Fitting a helical minibinder to a STAS domain

The target, a STAS domain-containing protein from Actinomycetota, presents a mixed surface: exposed leucines and aromatic rings lie beside charged side chains and backbone groups. A binder must cover the greasy parts without stranding polar groups away from water.

Target sequence: MNVIESAIGGVPLVVVEGDLDYSSKQEARDAVGEIFQGPFPPTSLLFDLTDCTFLDSGGLGVLLYALAQLPDHGWLGIIGASAGTNRVLTYTGFLDHERVRFFSSRSDAAATLAREKKLLQTRDRERMK

Starting binder, 63 residues: SIFEELRRLIASGDLRIIREAFRLFAEYYVRVYKDGEATDEEMEEMEELLEEILEAIFRRASQ

Computed backbone of the complex, before any changes:
Amino acid sequence: MNVIESAIGGVPLVVVEGDLDYSSKQEARDAVGEIFQGPFPPTSLLFDLTDCTFLDSGGLGVLLYALAQLPDHGWLGIIGASAGTNRVLTYTGFLDHERVRFFSSRSDAAATLAREKKLLQTRDRERMK
Amino acid sequence: SIFEELRRLIASGDLRIIREAFRLFAEYYVRVYKDGEATDEEMEEMEELLEEILEAIFRRASQ
């Protein structure tokens, strides 16, 4: 399993390549921990599971750990995956959590976040008046 | 205990009840991490319970 850190729309992104499972969960958990141990812990985090080939209870544990690191007003975003991985997320009800967001692709996430940023900029400009 | 309650819900055999057990487990897991109170033993027990919930969900969802 490879974990690559990046960002979309200013939101940190953890890219998972390969299995996110019991045997690989510690590496992913460490990557999340490092993000939140920095001087500017984020309020939201994205996991890109597009190239994630397998997800089990160990992997769900990592996603729950990430959700726990976020503040109550923050959210965890999941970017789409194989049919099998999406089935795990759907059947467990993980995606029903009010602080969990789903995006079908990086493009979907980027477009959504850009639109939200513009809406916030409009509000901020109005409040300055 | 929350673990005994969750295991009782899993034992119901009803997928709707077992998914509710997962929702309750997820909320408890997040709270325990935020409070910083879980021991290594409690974390291991939570991971075992997560496996039990997942297995129960998939066993029922395949029917």

All structures and outcomes here are model predictions, not experimental results. Each candidate is made from the working design, the best so far, and compared with it. Substitutions are always in the binder, whose second and third helices face the target.

The first candidate combines Arg19→Trp and Tyr29→Val in the second helix. Arg19 hydrogen-bonds to the backbone of target Thr90 and Tyr91 and forms a salt bridge with target Asp96; Tyr29 rests on target Leu64. The pair seems to hurt predicted binding badly and is dropped. No reliable bound structure emerges, so neither the lost polar contacts nor the lost ring can be singled out.

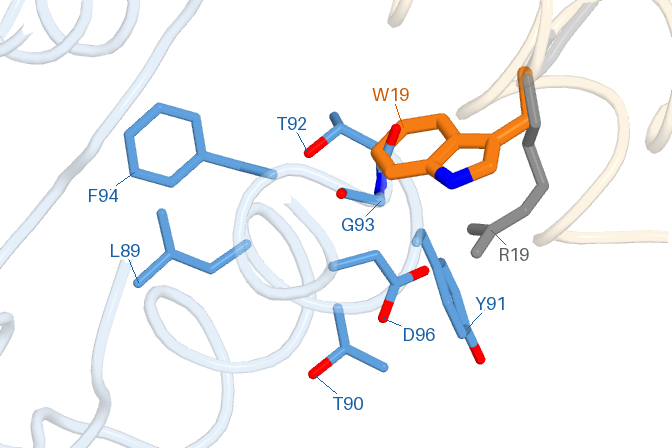
Arg19→Trp, overlaid on the earlier pose near target Thr90, Tyr91 and Asp96, with the old side chain gray, the new one orange and target residues blue. Only one of the repeated predictions is pictured each time, with dashes for its possible hydrogen bonds; the discussion ignores those that don't recur across predictions.

Met43→Glu changes a third-helix residue with no lasting hold on the target. This candidate is predicted to bind more tightly and becomes the working design. Glu43 forms a salt bridge with target Arg29, probably the source of the gain. The binder's Tyr29 also picks up target Gly61 and Tyr65, while a few contacts elsewhere lapse.

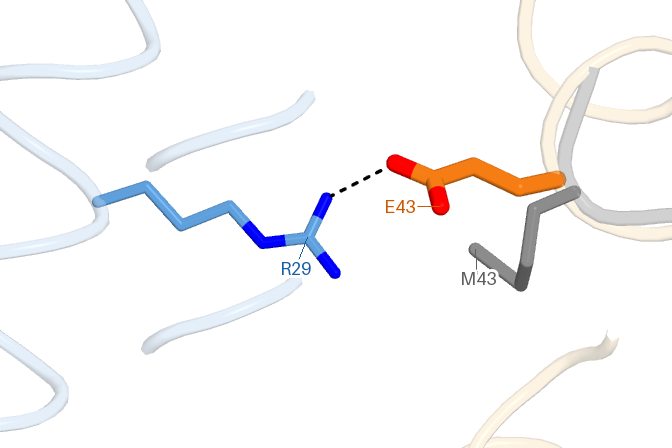
Met43→Glu beside target Arg29.

Glu43→Met removes that bridge, and the accompanying Ile57→Glu replaces a third-helix side chain lying against target Tyr91 and Thr92. Together they severely compromise predicted affinity and are discarded. The model cannot place this binder with confidence. Since the starting design docks with Met43, the likelier culprit is Glu57, a charge where hydrocarbon used to sit.

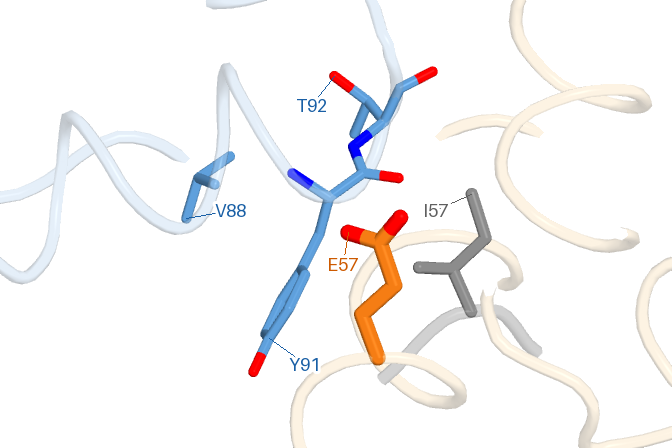
Ile57→Glu near target Val88, Tyr91 and Thr92.

Glu47→Asp and Phe58→Leu shorten two third-helix residues. Glu47 pairs with target Lys25, and Phe58 covers target Arg87, Val88 and Tyr91. The combination seems to help predicted binding, and both are kept. Asp47 retains the bridge and meets target Tyr22, while Leu58 only grazes Val88 and Tyr91. Binder Glu43 now also reaches target Lys25, and binder Leu54 reaches target Val88. Smaller side chains may let the helix settle closer, though neither earns separate credit.

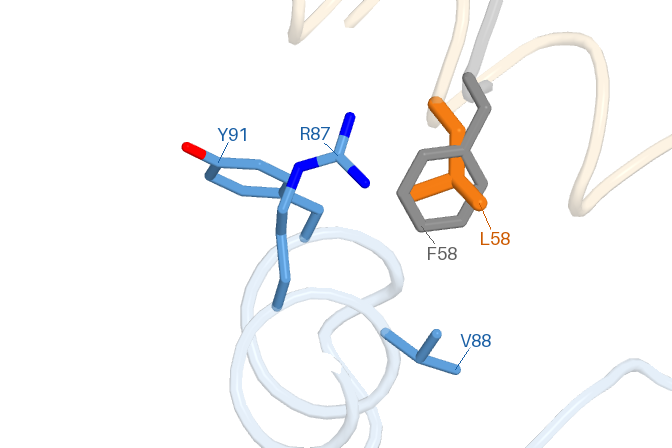
Phe58→Leu near target Arg87, Val88 and Tyr91.

Next come Arg19→Gln, Val30→Ile and Glu51→Asp. Arg19 holds the target's backbone and Asp96, Val30 touches target Leu67 and Ala68, and Glu51 brushes target Ser57. The modelled complex is probably tighter, and all three enter the working design. Gln19 keeps the backbone bond to Tyr91 without the salt bridge, Ile30 offers the same partners more hydrocarbon, and Asp51 hydrogen-bonds to Ser57. Any of them could contribute.

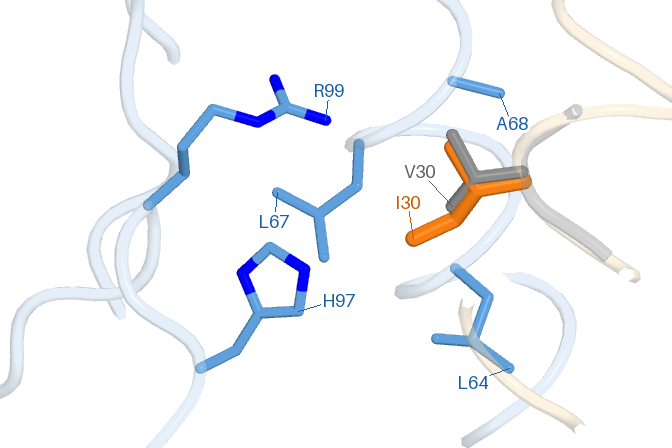
Val30→Ile near target Leu64, Leu67 and Ala68.

Tyr33→Met replaces a second-helix ring that hydrogen-bonds to target Arg29 and leans on both it and target Tyr65. The substitution spares predicted affinity but brings no gain, so Tyr33 stays. Met33 still touches Tyr65, suggesting that nonpolar contact is enough here and the hydrogen bond is dispensable.

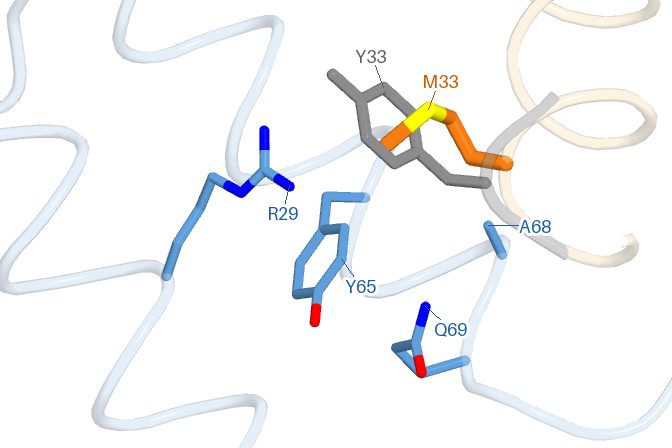
Tyr33→Met near target Arg29 and Tyr65.

Arg60→Thr alters a third-helix residue without a regular target partner. It seems not to matter for predicted binding and is not adopted. Thr60 finds no partner either, which probably explains the indifference.

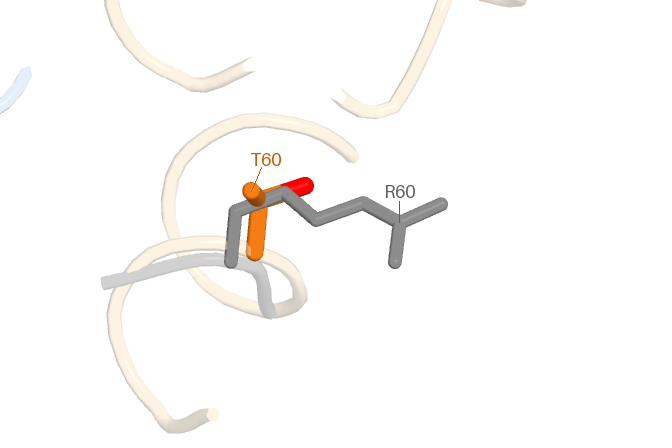
Arg60→Thr, with no target residue near enough to show.

Glu27→Asp is paired with Tyr33→Met. Glu27, in the second helix, hydrogen-bonds to target His97, and Tyr33 meets target Arg29 and Tyr65. In the prediction this candidate is probably indistinguishable from the working design, which stands. Asp27 hardly reaches His97, and Met33 again keeps Tyr65, so the histidine bond appears to add little.

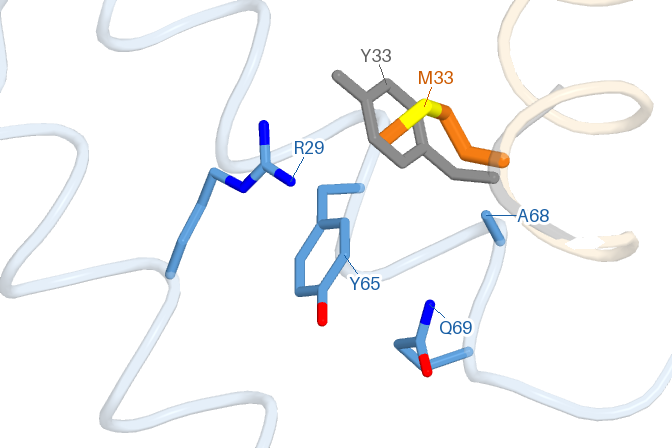
Tyr33→Met near target Arg29, Tyr65 and Ala68.

Glu27→Asp and Tyr33→Val change those same partners of target His97, Arg29 and Tyr65, while Glu55→Arg reverses an unengaged third-helix charge. Predicted affinity is spared, and none is retained. Asp27 skims His97, Arg55 stays free, and Val33 touches target Tyr65 and Ala68. Even a small hydrophobe seems adequate at 33, although binder Tyr29 loses target Gly61 and Tyr65.

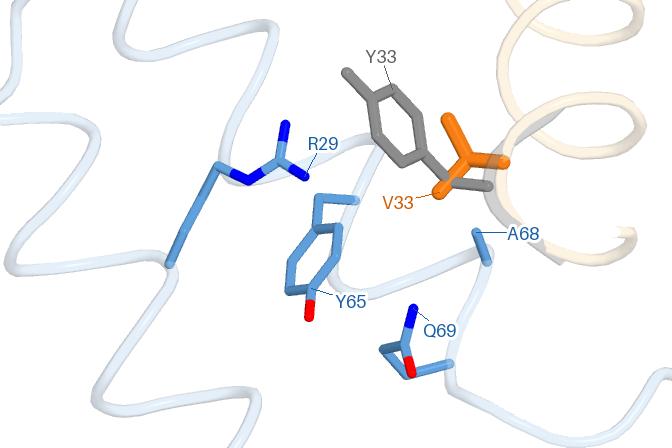
Tyr33→Val near target Tyr65 and Ala68.

Ile30→Arg puts a charge in place of the hydrocarbon against target Leu67 and Ala68. It seems to hurt predicted binding, so Ile30 remains. Arg30 keeps Ala68, bridges to target Asp72 and bonds to the backbone of target Leu70. However, it abandons Leu67, approaches the positive target Arg99, and binder Lys34 loses its own Leu70 bond. These costs plausibly outweigh the new salt bridge.

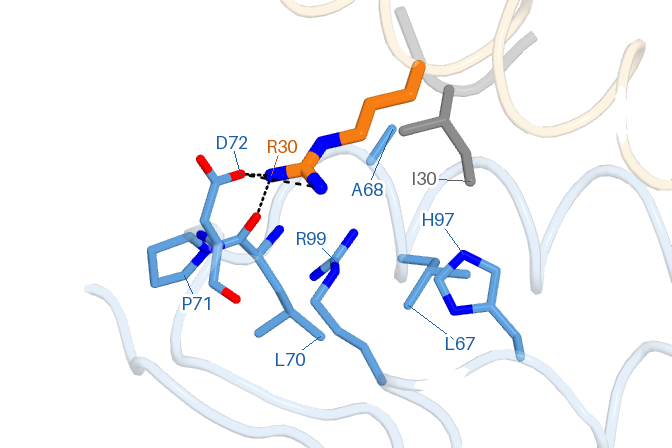
Ile30→Arg near target Leu67, Leu70, Asp72 and Arg99.

Ala26→Ile, Tyr29→Lys and Tyr33→Met all lie along the second helix. Ala26 touches target Leu64; Tyr29 spans target Gly61, Leu64 and Tyr65, bonding to the glycine's backbone; Tyr33 meets target Arg29 and Tyr65. The candidate is predicted to be far looser and is rejected. Ile26 adds target His97, Met33 touches Tyr65 and Ala68, and Lys29 keeps only Leu64. Binder Glu43 loses both salt bridges. Met33 is tolerated alone, so suspicion falls on crowding at 26 or a charge replacing the ring at 29.

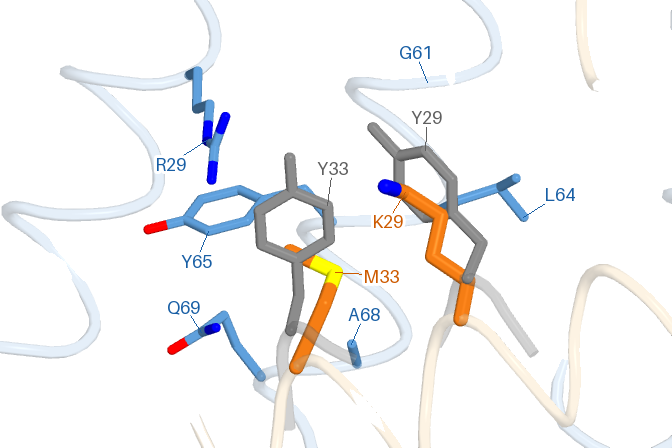
Tyr29→Lys and Tyr33→Met near target Gly61, Leu64 and Tyr65.

Glu55→Arg now appears alone, at a position that does not engage the target. It leaves predicted affinity essentially unchanged, and Glu55 stays. Arg55 is equally unattached, so the target apparently senses little of this charge.

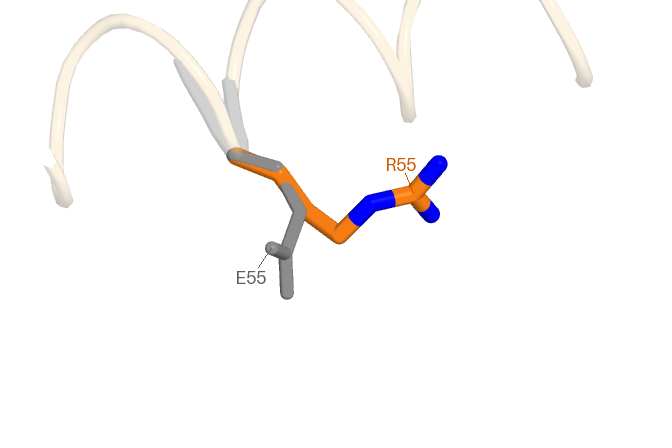
Glu55→Arg, with no target residue in drawing range.

Val32→Thr adds a hydroxyl to a second-helix residue with no persistent target contact. It seems not to matter for modelled binding and is set aside. Thr32 is similar in shape and likewise stays out of the interface.

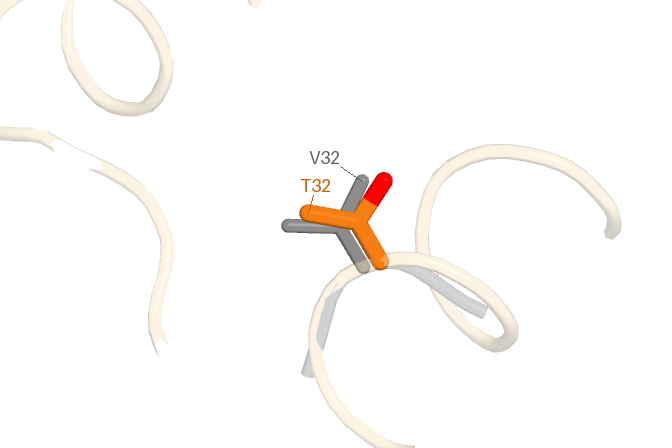
Val32→Thr, without nearby target residues.

Phe22→Leu and Glu27→Arg change a second-helix ring lying against target Thr92 and Phe94, and the acid bonded to target His97. The predicted complex is much looser, and both are dropped. Leu22 keeps only Thr92, and Arg27 lets go of the target. Since weakening the His97 contact was tolerated earlier, losing ring-to-ring contact is a reasonable suspect, but the charge reversal may also cost.

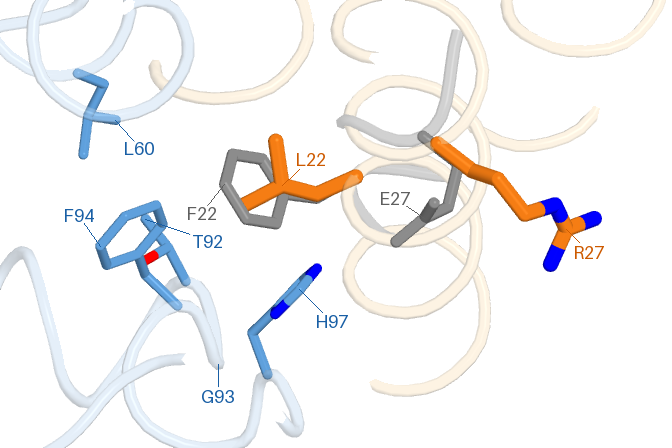
Phe22→Leu and Glu27→Arg near target Thr92, Phe94 and His97.

Glu37→Lys, in a loop, and Glu44→Arg, in the third helix, change residues without target partners; Asp51→Glu lengthens the one bonded to target Ser57. The trio spares predicted affinity and is not kept. Lys37 and Arg44 remain free, and Glu51 touches Ser57 without the hydrogen bond, which therefore seems optional.

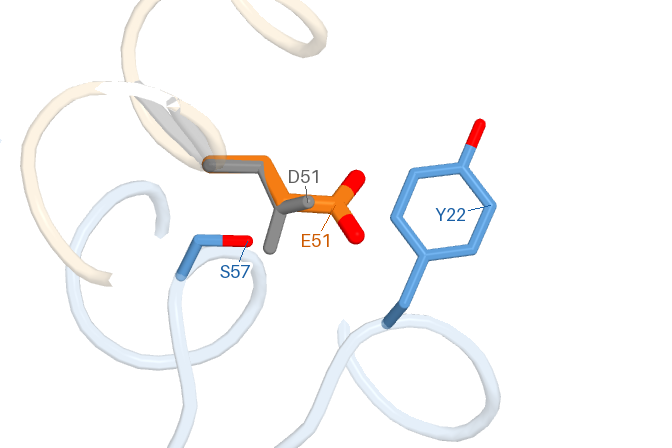
Asp51→Glu near target Tyr22 and Ser57.

Ile10→Ala trims a first-helix residue outside the interface. It seems to make no difference to predicted binding, and Ile10 stays. Ala10 also misses the target, and the modelled fold apparently tolerates the smaller side chain.

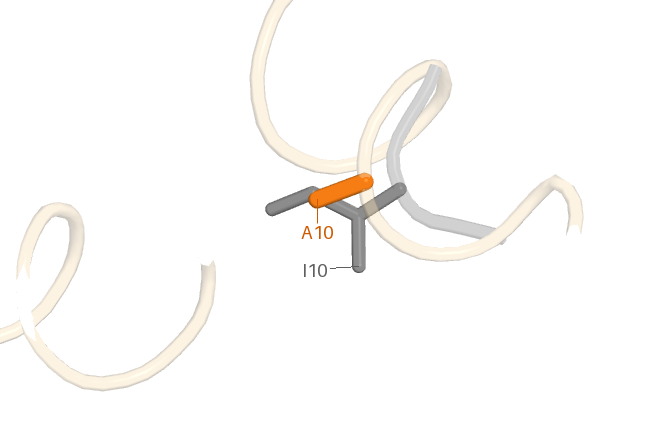
Ile10→Ala, with no target residue close by.

Tyr33→Met returns with Glu42→Ile. Tyr33 contacts target Arg29 and Tyr65, while Glu42, in the third helix, has no steady partner. Predicted binding is probably indistinguishable from that of the working design, which is retained. Met33 holds Tyr65 as before, and Ile42 finds nothing on the target to cover.

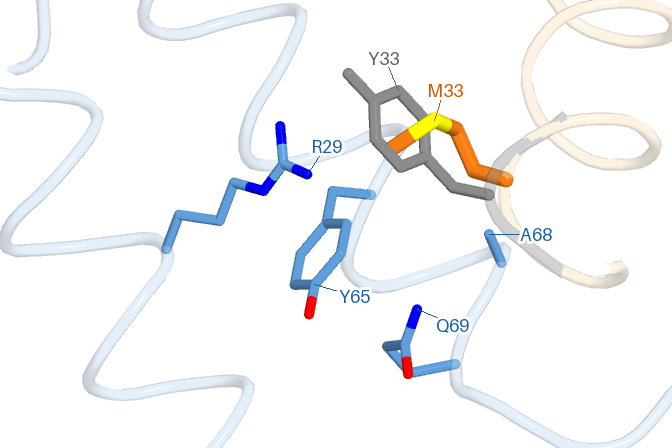
Tyr33→Met beside target Arg29, Tyr65 and Gln69.

Tyr33→Leu, Lys34→Met and Glu43→Trp replace three polar side chains. Tyr33 meets target Arg29 and Tyr65. Lys34, on the second helix, bonds to the backbone of target Ala68 and Leu70 and pairs with target Asp72, close to target Arg99. Glu43 bridges target Lys25 and Arg29. The set compromises predicted affinity and is discarded. Leu33 touches Tyr65 and Ala68, Met34 only Ala68, and Trp43 nothing consistently. As position 33 accepts other hydrophobes, the lost polar links at 34 and 43 are the likelier cause.

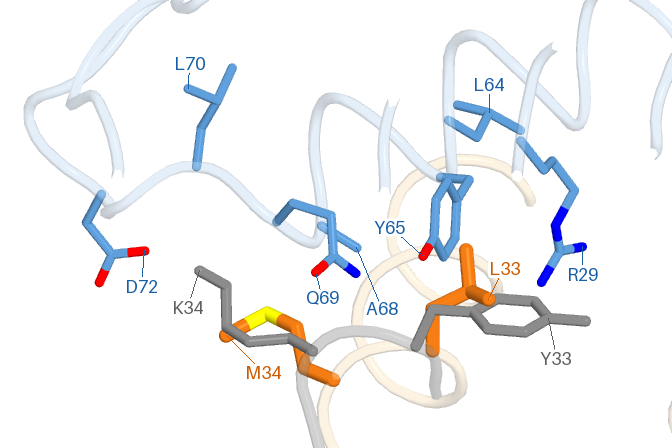
Tyr33→Leu and Lys34→Met near target Tyr65, Ala68, Leu70 and Asp72.

The best design overall is thus the fifth candidate, carrying Arg19→Gln, Val30→Ile, Met43→Glu, Glu47→Asp, Glu51→Asp and Phe58→Leu. It is predicted to bind far better than the start, with a confidently modelled interface.

Final binder: SIFEELRRLIASGDLRIIQEAFRLFAEYYIRVYKDGEATDEEEEEMDELLDEILEAILRRASQ

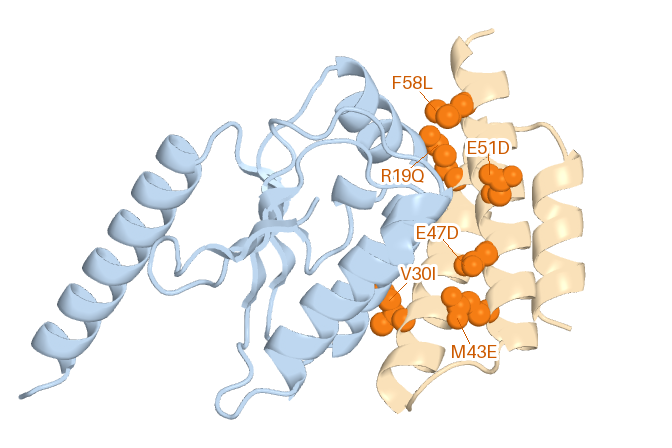
The final complex, with the target pale blue, the binder pale orange and side chains differing from the start as orange spheres.

The predictions favor a nonpolar center with well-matched polar edges. On the binder's second helix, that means Phe22 against target Thr92 and Phe94, Phe25, a small Ala26 and Tyr29 around target Leu64, and an aliphatic residue at 30 for target Leu67 and Ala68. Position 33 accepts several hydrophobes against target Tyr65. On the third helix, Leu50, Leu54 and Ile57 cover target Leu60, Val88 and Tyr91.

At the edges, the predictions favor binder acids at 43 and 47 facing target Lys25 and Arg29, lysine at 34 for target Asp72, and a hydrogen-bond donor at 19 for the target's backbone. They argue against arginine at 30 and, less certainly because those substitutions come in groups, against charges at 29 or 57, smaller side chains at 22 or 29, and stripping the charges from 34 and 43. The changes tried away from the interface bring no predicted gain.